# A nanobody against a DUF2795 domain from Pseudonocardia

The target was a DUF2795 domain-containing protein from Pseudonocardia: MGSRFHDSTADAIPGAVRRLTLEFPAMPRPEVVQVVRASRSDLAGVPTGAVPELLERLARERLLMRAE

The starting binder was a nanobody: QVQLVESGGGLVQAGGSLRLSCAASGSLSSLIIVGWYRQAPGKERELVAAILIRSGDTYYADSVKGRFTISRDNAKNTVYLQMNSLKPEDTAVYYCAARDRATGLDYWGQGTQVTVSS

Here is the predicted structure of the unmutated complex.
């Protein structure tokens, strides 16, 4: 078991995409996915237990800026 | 390159309060996230609280929820950790850490000692 949870927060990305797509219905889903994935990359090194909450919040912040 | 300097640590009796400061050498707006970590002797470093700089949204570990508050002052380029209802198990060296928005590099402070006596 060399790889230990590379993208081990897999539930965090799909969950964030699902909820944020609902929150931003005018935003194309591929754009929501891109923002969520970029946000996940910016949280590299953050403990995995904190990632689900912080990921959705960071991605929402970024989507709000794009929607304006 | 950003430097982080912690201050505000010290000795306090259980039930007391302390406020830690993390002063950044540059604008906080250049950072994605600032977090407070702590490490007690013989234990692994753990994330205690974090703040997303642009939105102000916060995260807390379960062990400190309701007792600790993280905040920031963008004008002073400083992030705070208000620690209330302190317990002996909060005794540790507290570090602030941040991630640069442009480079993705992590910066760490030198740490400040917090000791809570029973």

The site comprised helical target residues Ser41 to Leu43, a loop from Ala44 to Pro47, and a helical face from Ala50 to Met65. On that face, Leu54, Leu58 and Met65 lay among the charged Glu53, Arg57, Glu61 and Arg62. The nanobody's CDR2 loop covered the face, CDR1 reached target Asp42 and Leu58, and CDR3 met Asp42 and Ala44.

Mutations always refer to the binder, which is numbered sequentially rather than by an antibody scheme. Every structure and outcome here was computed, so effects on binding are plausible estimates, not measurements.

## The edges of the site

The first mutant combined p.Ser55Met in CDR2 with p.Asp106Trp in CDR3, and it scored above the starting design. Ser55 had only grazed target Glu61, whereas methionine packed against it. Asp106 had lacked a lasting contact, but tryptophan rested on target Val46 and hydrogen-bonded to the Ala44 backbone. Elsewhere, binder Tyr59 reached target Glu53, binder Arg99 bonded to the target's Ser41 backbone, and binder Thr58 lost its backbone bond to target Arg57. Larger side chains probably covered unused surface, though neither could be credited separately. Both were carried forward.

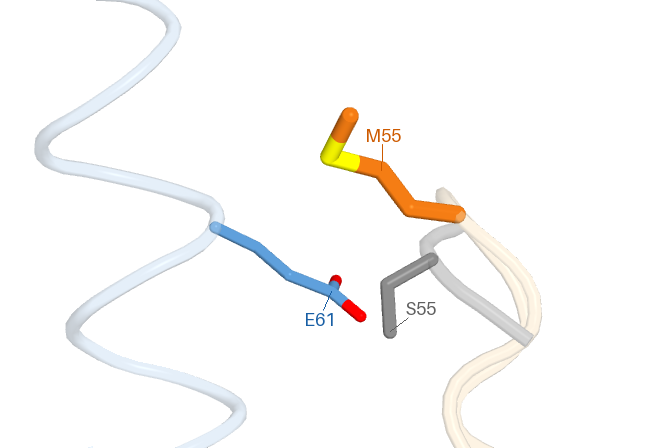
The p.Ser55Met mutation beside target Glu61, with the old side chain gray, the new one orange and target residues blue. Dashes in these pictures mark polar contacts in a single prediction; only those that persist from model to model count as bonds in the text.

## The helical face and its leucines

Pairing p.Ile32Leu in CDR1 with p.Leu52Gly in CDR2 gave a mutant that scored far below the best design so far. Ile32 had touched target Asp42 and Leu58, while Leu52 had sat against target Leu54, Arg57 and Leu58. The mutant could not be placed reliably. Glycine may have left a hollow over the target leucines, but the change at 32 could also have contributed.

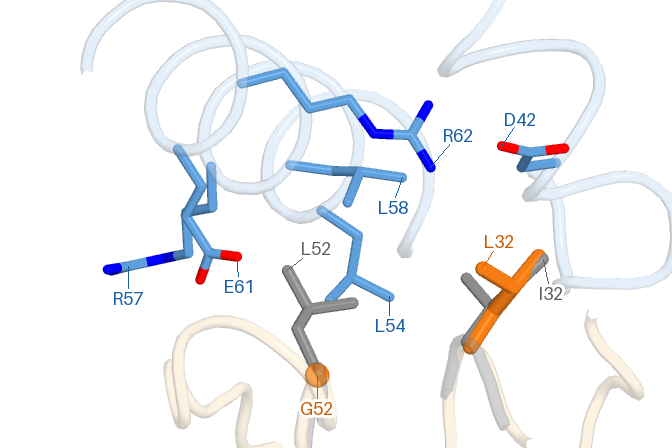
The p.Ile32Leu and p.Leu52Gly mutant laid onto the earlier pose, with target Asp42, Leu54, Arg57 and Leu58.

With p.Leu52Trp alone, the design came out far behind in the prediction. No trustworthy arrangement replaced leucine's packing on target Leu54, Arg57 and Leu58. Tryptophan is also hydrophobic, so its broad, rigid ring was the likelier problem.

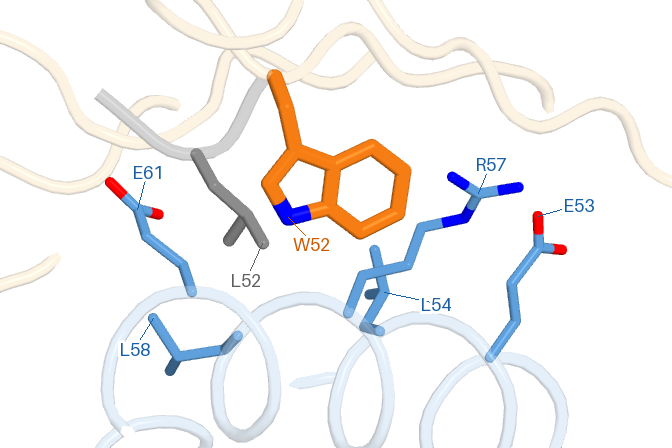
The p.Leu52Trp mutation near target Leu54, Arg57 and Leu58.

The CDR2 mutation p.Tyr59Arg scored far below the best design so far. Tyrosine had lain across target Ala50, Glu53 and Leu54, and with arginine the binding position became uncertain. A positive charge might have seemed suited to Glu53, but it presumably could not replace a flat ring on this partly nonpolar patch.

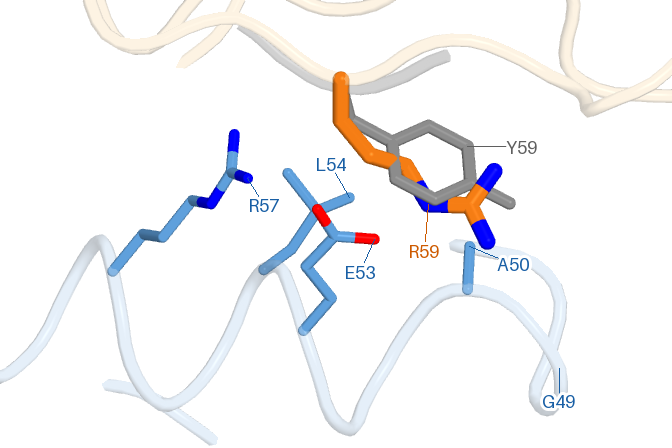
The p.Tyr59Arg mutation near target Ala50, Glu53 and Leu54.

The p.Leu52Asn mutant fell far behind in the prediction, and its placement was unreliable. Asparagine is close to leucine in size, but its amide would shed water without finding hydrogen-bond partners on the target leucines. Together with tryptophan, this suggested that both shape and nonpolar character mattered here.

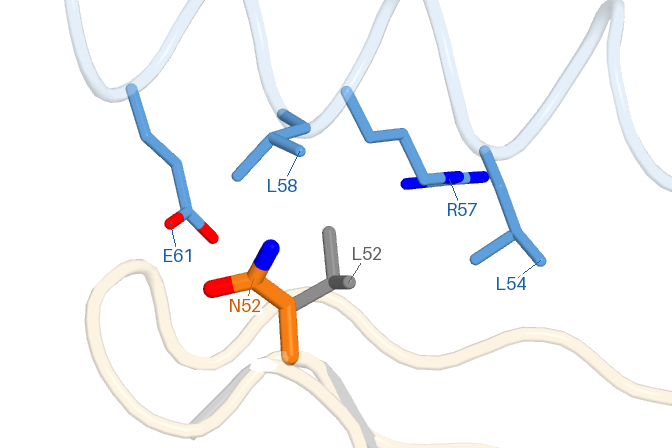
The p.Leu52Asn mutant laid onto the earlier pose, with target Leu54, Arg57, Leu58 and Glu61.

## Polar contacts on the helix and loop

In CDR2, p.Asp57Asn scored about level with the best design so far. Like aspartate, asparagine packed on target Arg57, and it added a hydrogen bond to target Glu61. Binder Thr58 also regained its backbone bond to target Arg57. The contacts did not explain why these additions brought no benefit, and aspartate stayed.

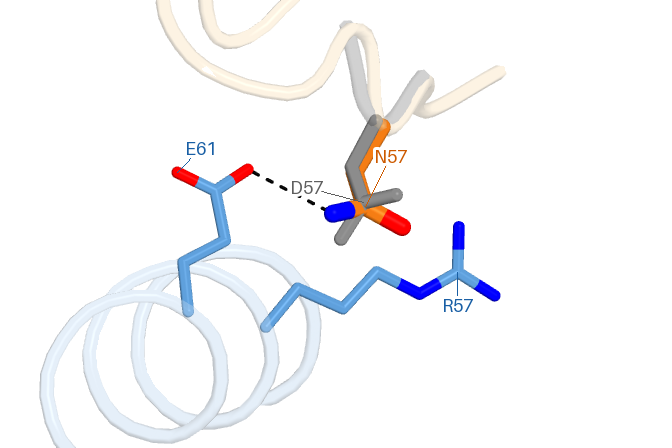
The p.Asp57Asn mutation beside target Arg57 and Glu61.

In CDR3, p.Arg99Phe came out behind in the prediction. Arginine had packed on target Asp42 and hydrogen-bonded to the backbone of Ser41 and Ala44. Phenylalanine kept only the packing, and binder Trp106 also lost its bond to Ala44. Backbone carbonyls at the end of a helix welcome hydrogen-bond donors, which a phenyl ring probably left them without.

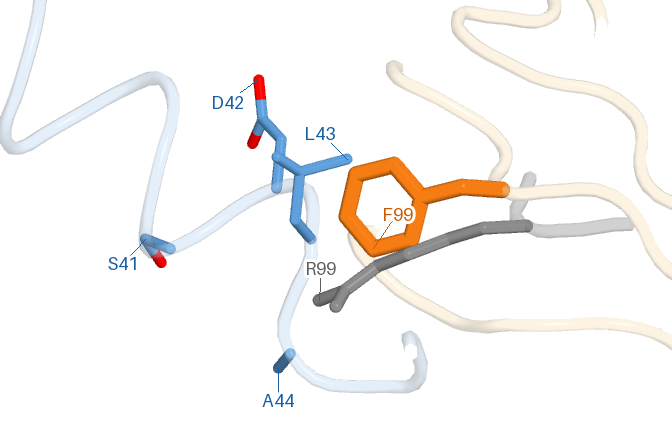
The p.Arg99Phe mutation beside target Ser41, Asp42 and Ala44.

The p.Asp57Ser mutant scored far above the best design so far and took its place. Aspartate had touched only target Arg57. Serine kept that contact, packed on target Glu61 and bonded to it through both backbone and side chain. Binder Ala50 now met target Leu54, and the bond from binder Thr58 to target Arg57 returned. Removing a negative charge near Glu61 could not be the whole explanation, since asparagine had done that too. Serine's smaller size probably let CDR2 settle closer to the helix.

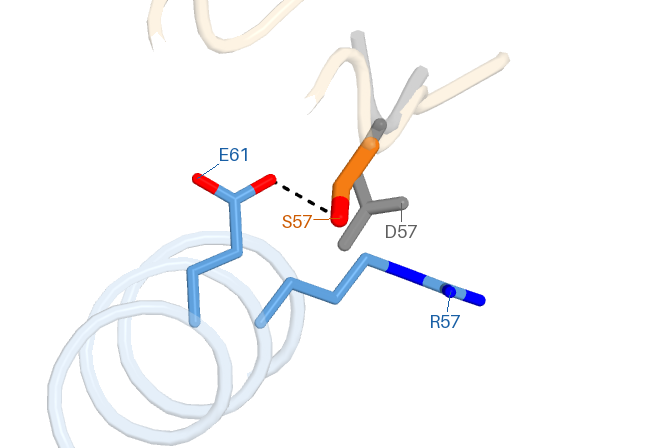
The p.Asp57Ser mutation beside target Arg57 and Glu61.

## The helix around Glu61 and Met65

Also in CDR2, p.Arg54Leu came out ahead in the prediction and was kept. Arginine had by then been touching only target Met65, whereas leucine packed against Glu61, Arg62 and Met65. The backbone of binder Gly56 gained a hydrogen bond to target Glu61. Leucine likely suited both the methionine and the carbon stems of the charged residues, while removing a positive charge near Arg62.

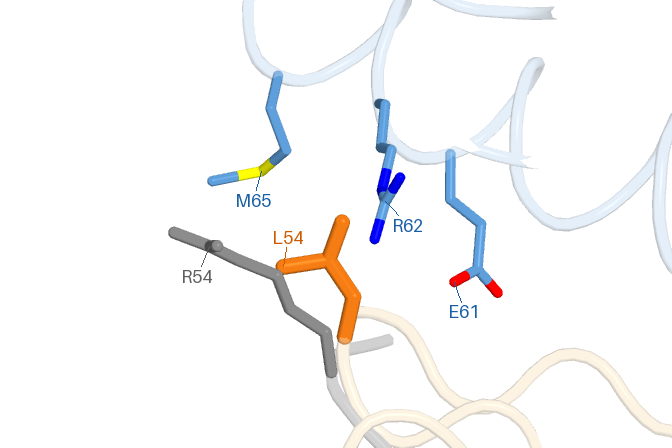
The p.Arg54Leu mutation among target Glu61, Arg62 and Met65.

Together, p.Leu52Phe and p.Leu54Val scored far below the new best design so far, leaving no dependable model of the complex. Binder Leu52 had been touching target Leu54, Arg57, Leu58 and now Glu61, while binder Leu54 covered target Glu61, Arg62 and Met65. A ring may have crowded the first spot, or valine may have been too short for the second.

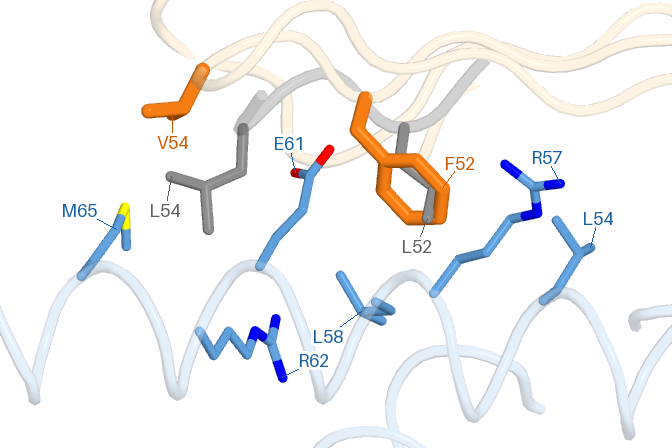
The p.Leu52Phe and p.Leu54Val mutations near target Leu54, Leu58, Glu61 and Met65.

## Across the helical face

The combination of p.Leu52Tyr and p.Tyr59Met finished far behind in the prediction. Both original residues had pressed on target Leu54, with Tyr59 also covering Ala50 and Glu53, and the mutant found no convincing position. Tyrosine at 52 may have shared tryptophan's problem of bulk, so the result said little about methionine at 59.

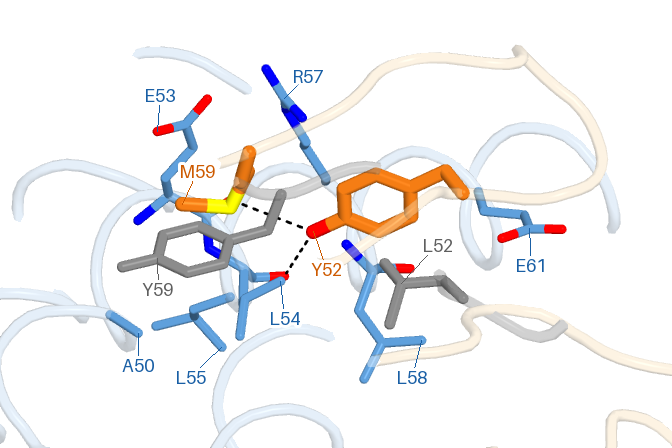
The p.Leu52Tyr and p.Tyr59Met mutations near target Ala50, Glu53, Leu54 and Leu58.

When p.Leu52Tyr was paired with p.Leu54Asp, the mutant scored far below the best design so far. The two binder leucines had spanned the helix from target Leu54 to Met65, and without them the docking was uncertain. Besides the ring at 52, aspartate would have put a negative charge near target Glu61 and Met65. Either change could have been responsible.

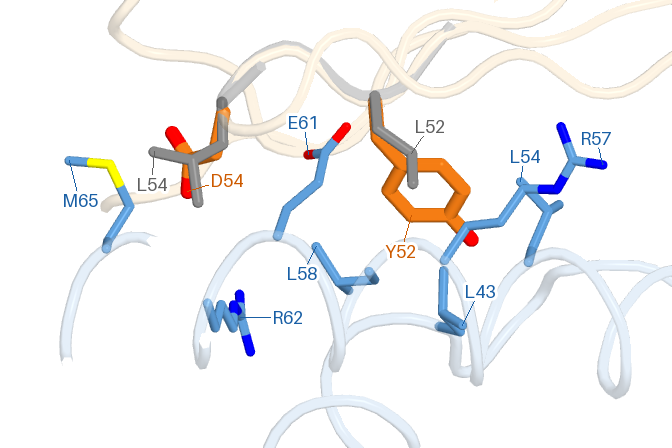
The p.Leu52Tyr and p.Leu54Asp mutant laid onto the earlier pose, with target Leu54, Leu58, Glu61 and Met65.

In CDR1, p.Ile32Gly came out far behind in the prediction. Isoleucine had packed on target Asp42, but glycine made no persistent contact, and binder Gly56 lost its bond to target Glu61. So large a drop suggested that isoleucine also helped hold the binding loops in shape.

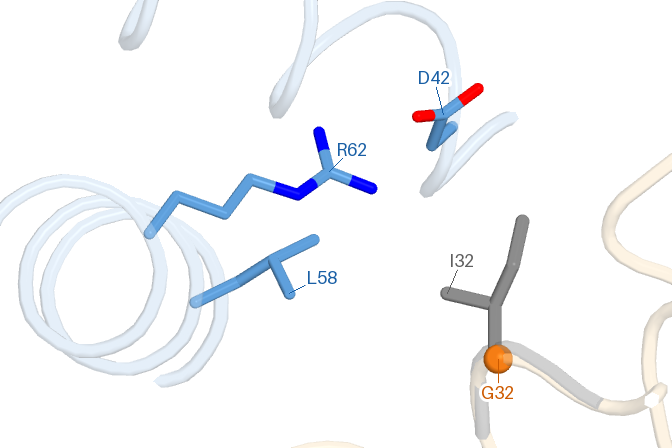
The p.Ile32Gly mutation near target Asp42, Leu58 and Arg62.

The mutant carrying p.Leu52Phe and p.Leu54Thr scored far below the best design so far. No credible complex replaced the leucines' packing along the helix. Threonine is shorter and more polar than leucine and may have suited target Met65 poorly, but the accompanying ring at 52 prevented a separate verdict.

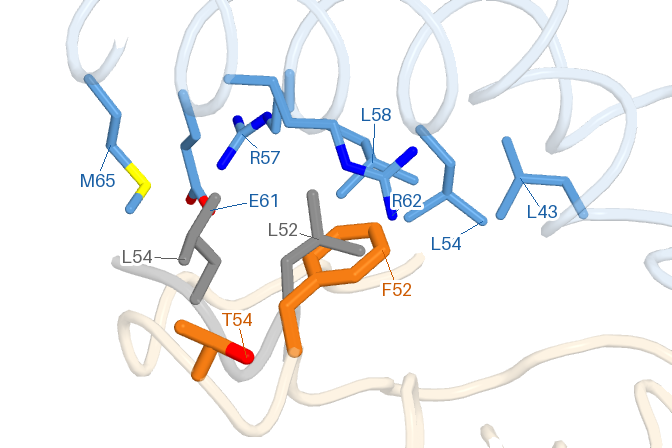
The p.Leu52Phe and p.Leu54Thr mutations near target Leu54, Leu58, Glu61 and Met65.

## Around target Ala50 and Asp42

With p.Tyr59Val, the design came out behind in the prediction. Valine kept tyrosine's contacts with target Glu53 and Leu54 but no longer reached Ala50, and the bond from binder Gly56 to target Glu61 disappeared. A small nonpolar side chain apparently covered too little of this patch.

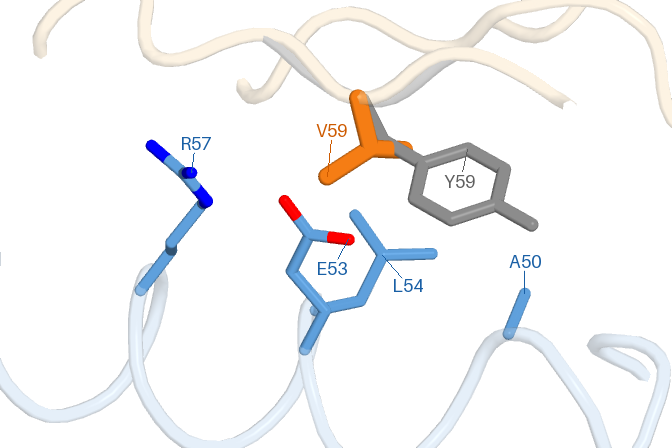
The p.Tyr59Val mutation beside target Ala50, Glu53 and Leu54.

The p.Arg99Leu mutant scored far below the best design so far. Leucine still packed on target Asp42 but lacked arginine's bonds to the backbone of Ser41, Asp42 and Ala44. Binder Ile32 shifted from target Asp42 to Leu58, binder Leu52 lost target Leu54, and binder Leu54 lost target Arg62. As with phenylalanine, the missing donors were the likely cause, and the wider disturbance may explain the larger drop.

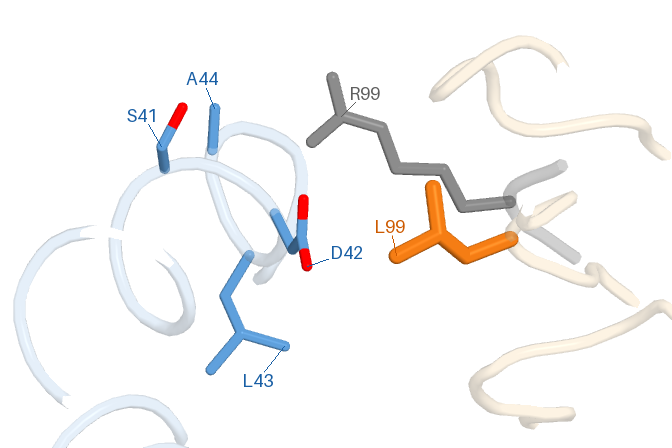
The p.Arg99Leu mutation beside target Ser41, Asp42 and Ala44.

For p.Tyr59Phe, the prediction was essentially unchanged, and tyrosine was retained. Phenylalanine covered the same target residues, Ala50, Glu53 and Leu54. Set beside arginine and valine, this suggested that the ring mattered and the hydroxyl was dispensable.

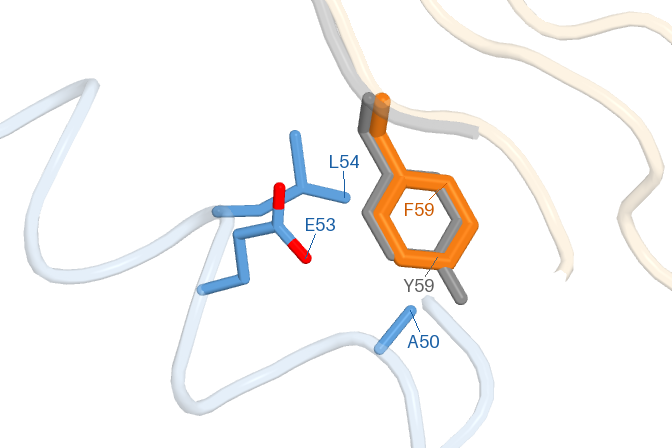
The p.Tyr59Phe mutation beside target Ala50, Glu53 and Leu54.

## The whole interface

The best design overall carried p.Arg54Leu, p.Ser55Met, p.Asp57Ser and p.Asp106Trp. It scored far above the start, and its interface was predicted with confidence.

Its sequence was: QVQLVESGGGLVQAGGSLRLSCAASGSLSSLIIVGWYRQAPGKERELVAAILILMGSTYYADSVKGRFTISRDNAKNTVYLQMNSLKPEDTAVYYCAARDRATGLWYWGQGTQVTVSS

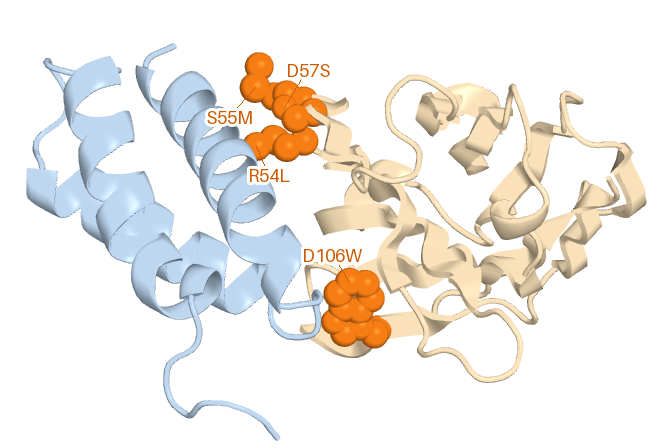
The final complex, with the target pale blue, the binder pale orange and side chains that differ from the start shown as orange spheres.

On the helical face, the predictions favored leucine at binder position 52 over target Leu54 and Leu58, an aromatic ring at 59 over Ala50, Glu53 and Leu54, and leucine at 54 against Arg62 and Met65. Around target Glu61, they favored a small serine at 57, with CDR2 backbone hydrogen bonds alongside. Near target Asp42, they favored isoleucine at 32 and an arginine at 99 able to bond to the backbone. Methionine at 55 and tryptophan at 106 extended the packing to target Leu64 and Val46 respectively, though they were only assessed together.

The changes to avoid, by these predictions, were a bulky or polar residue at 52, arginine or valine in place of the ring at 59, glycine at 32, and a nonpolar residue at 99.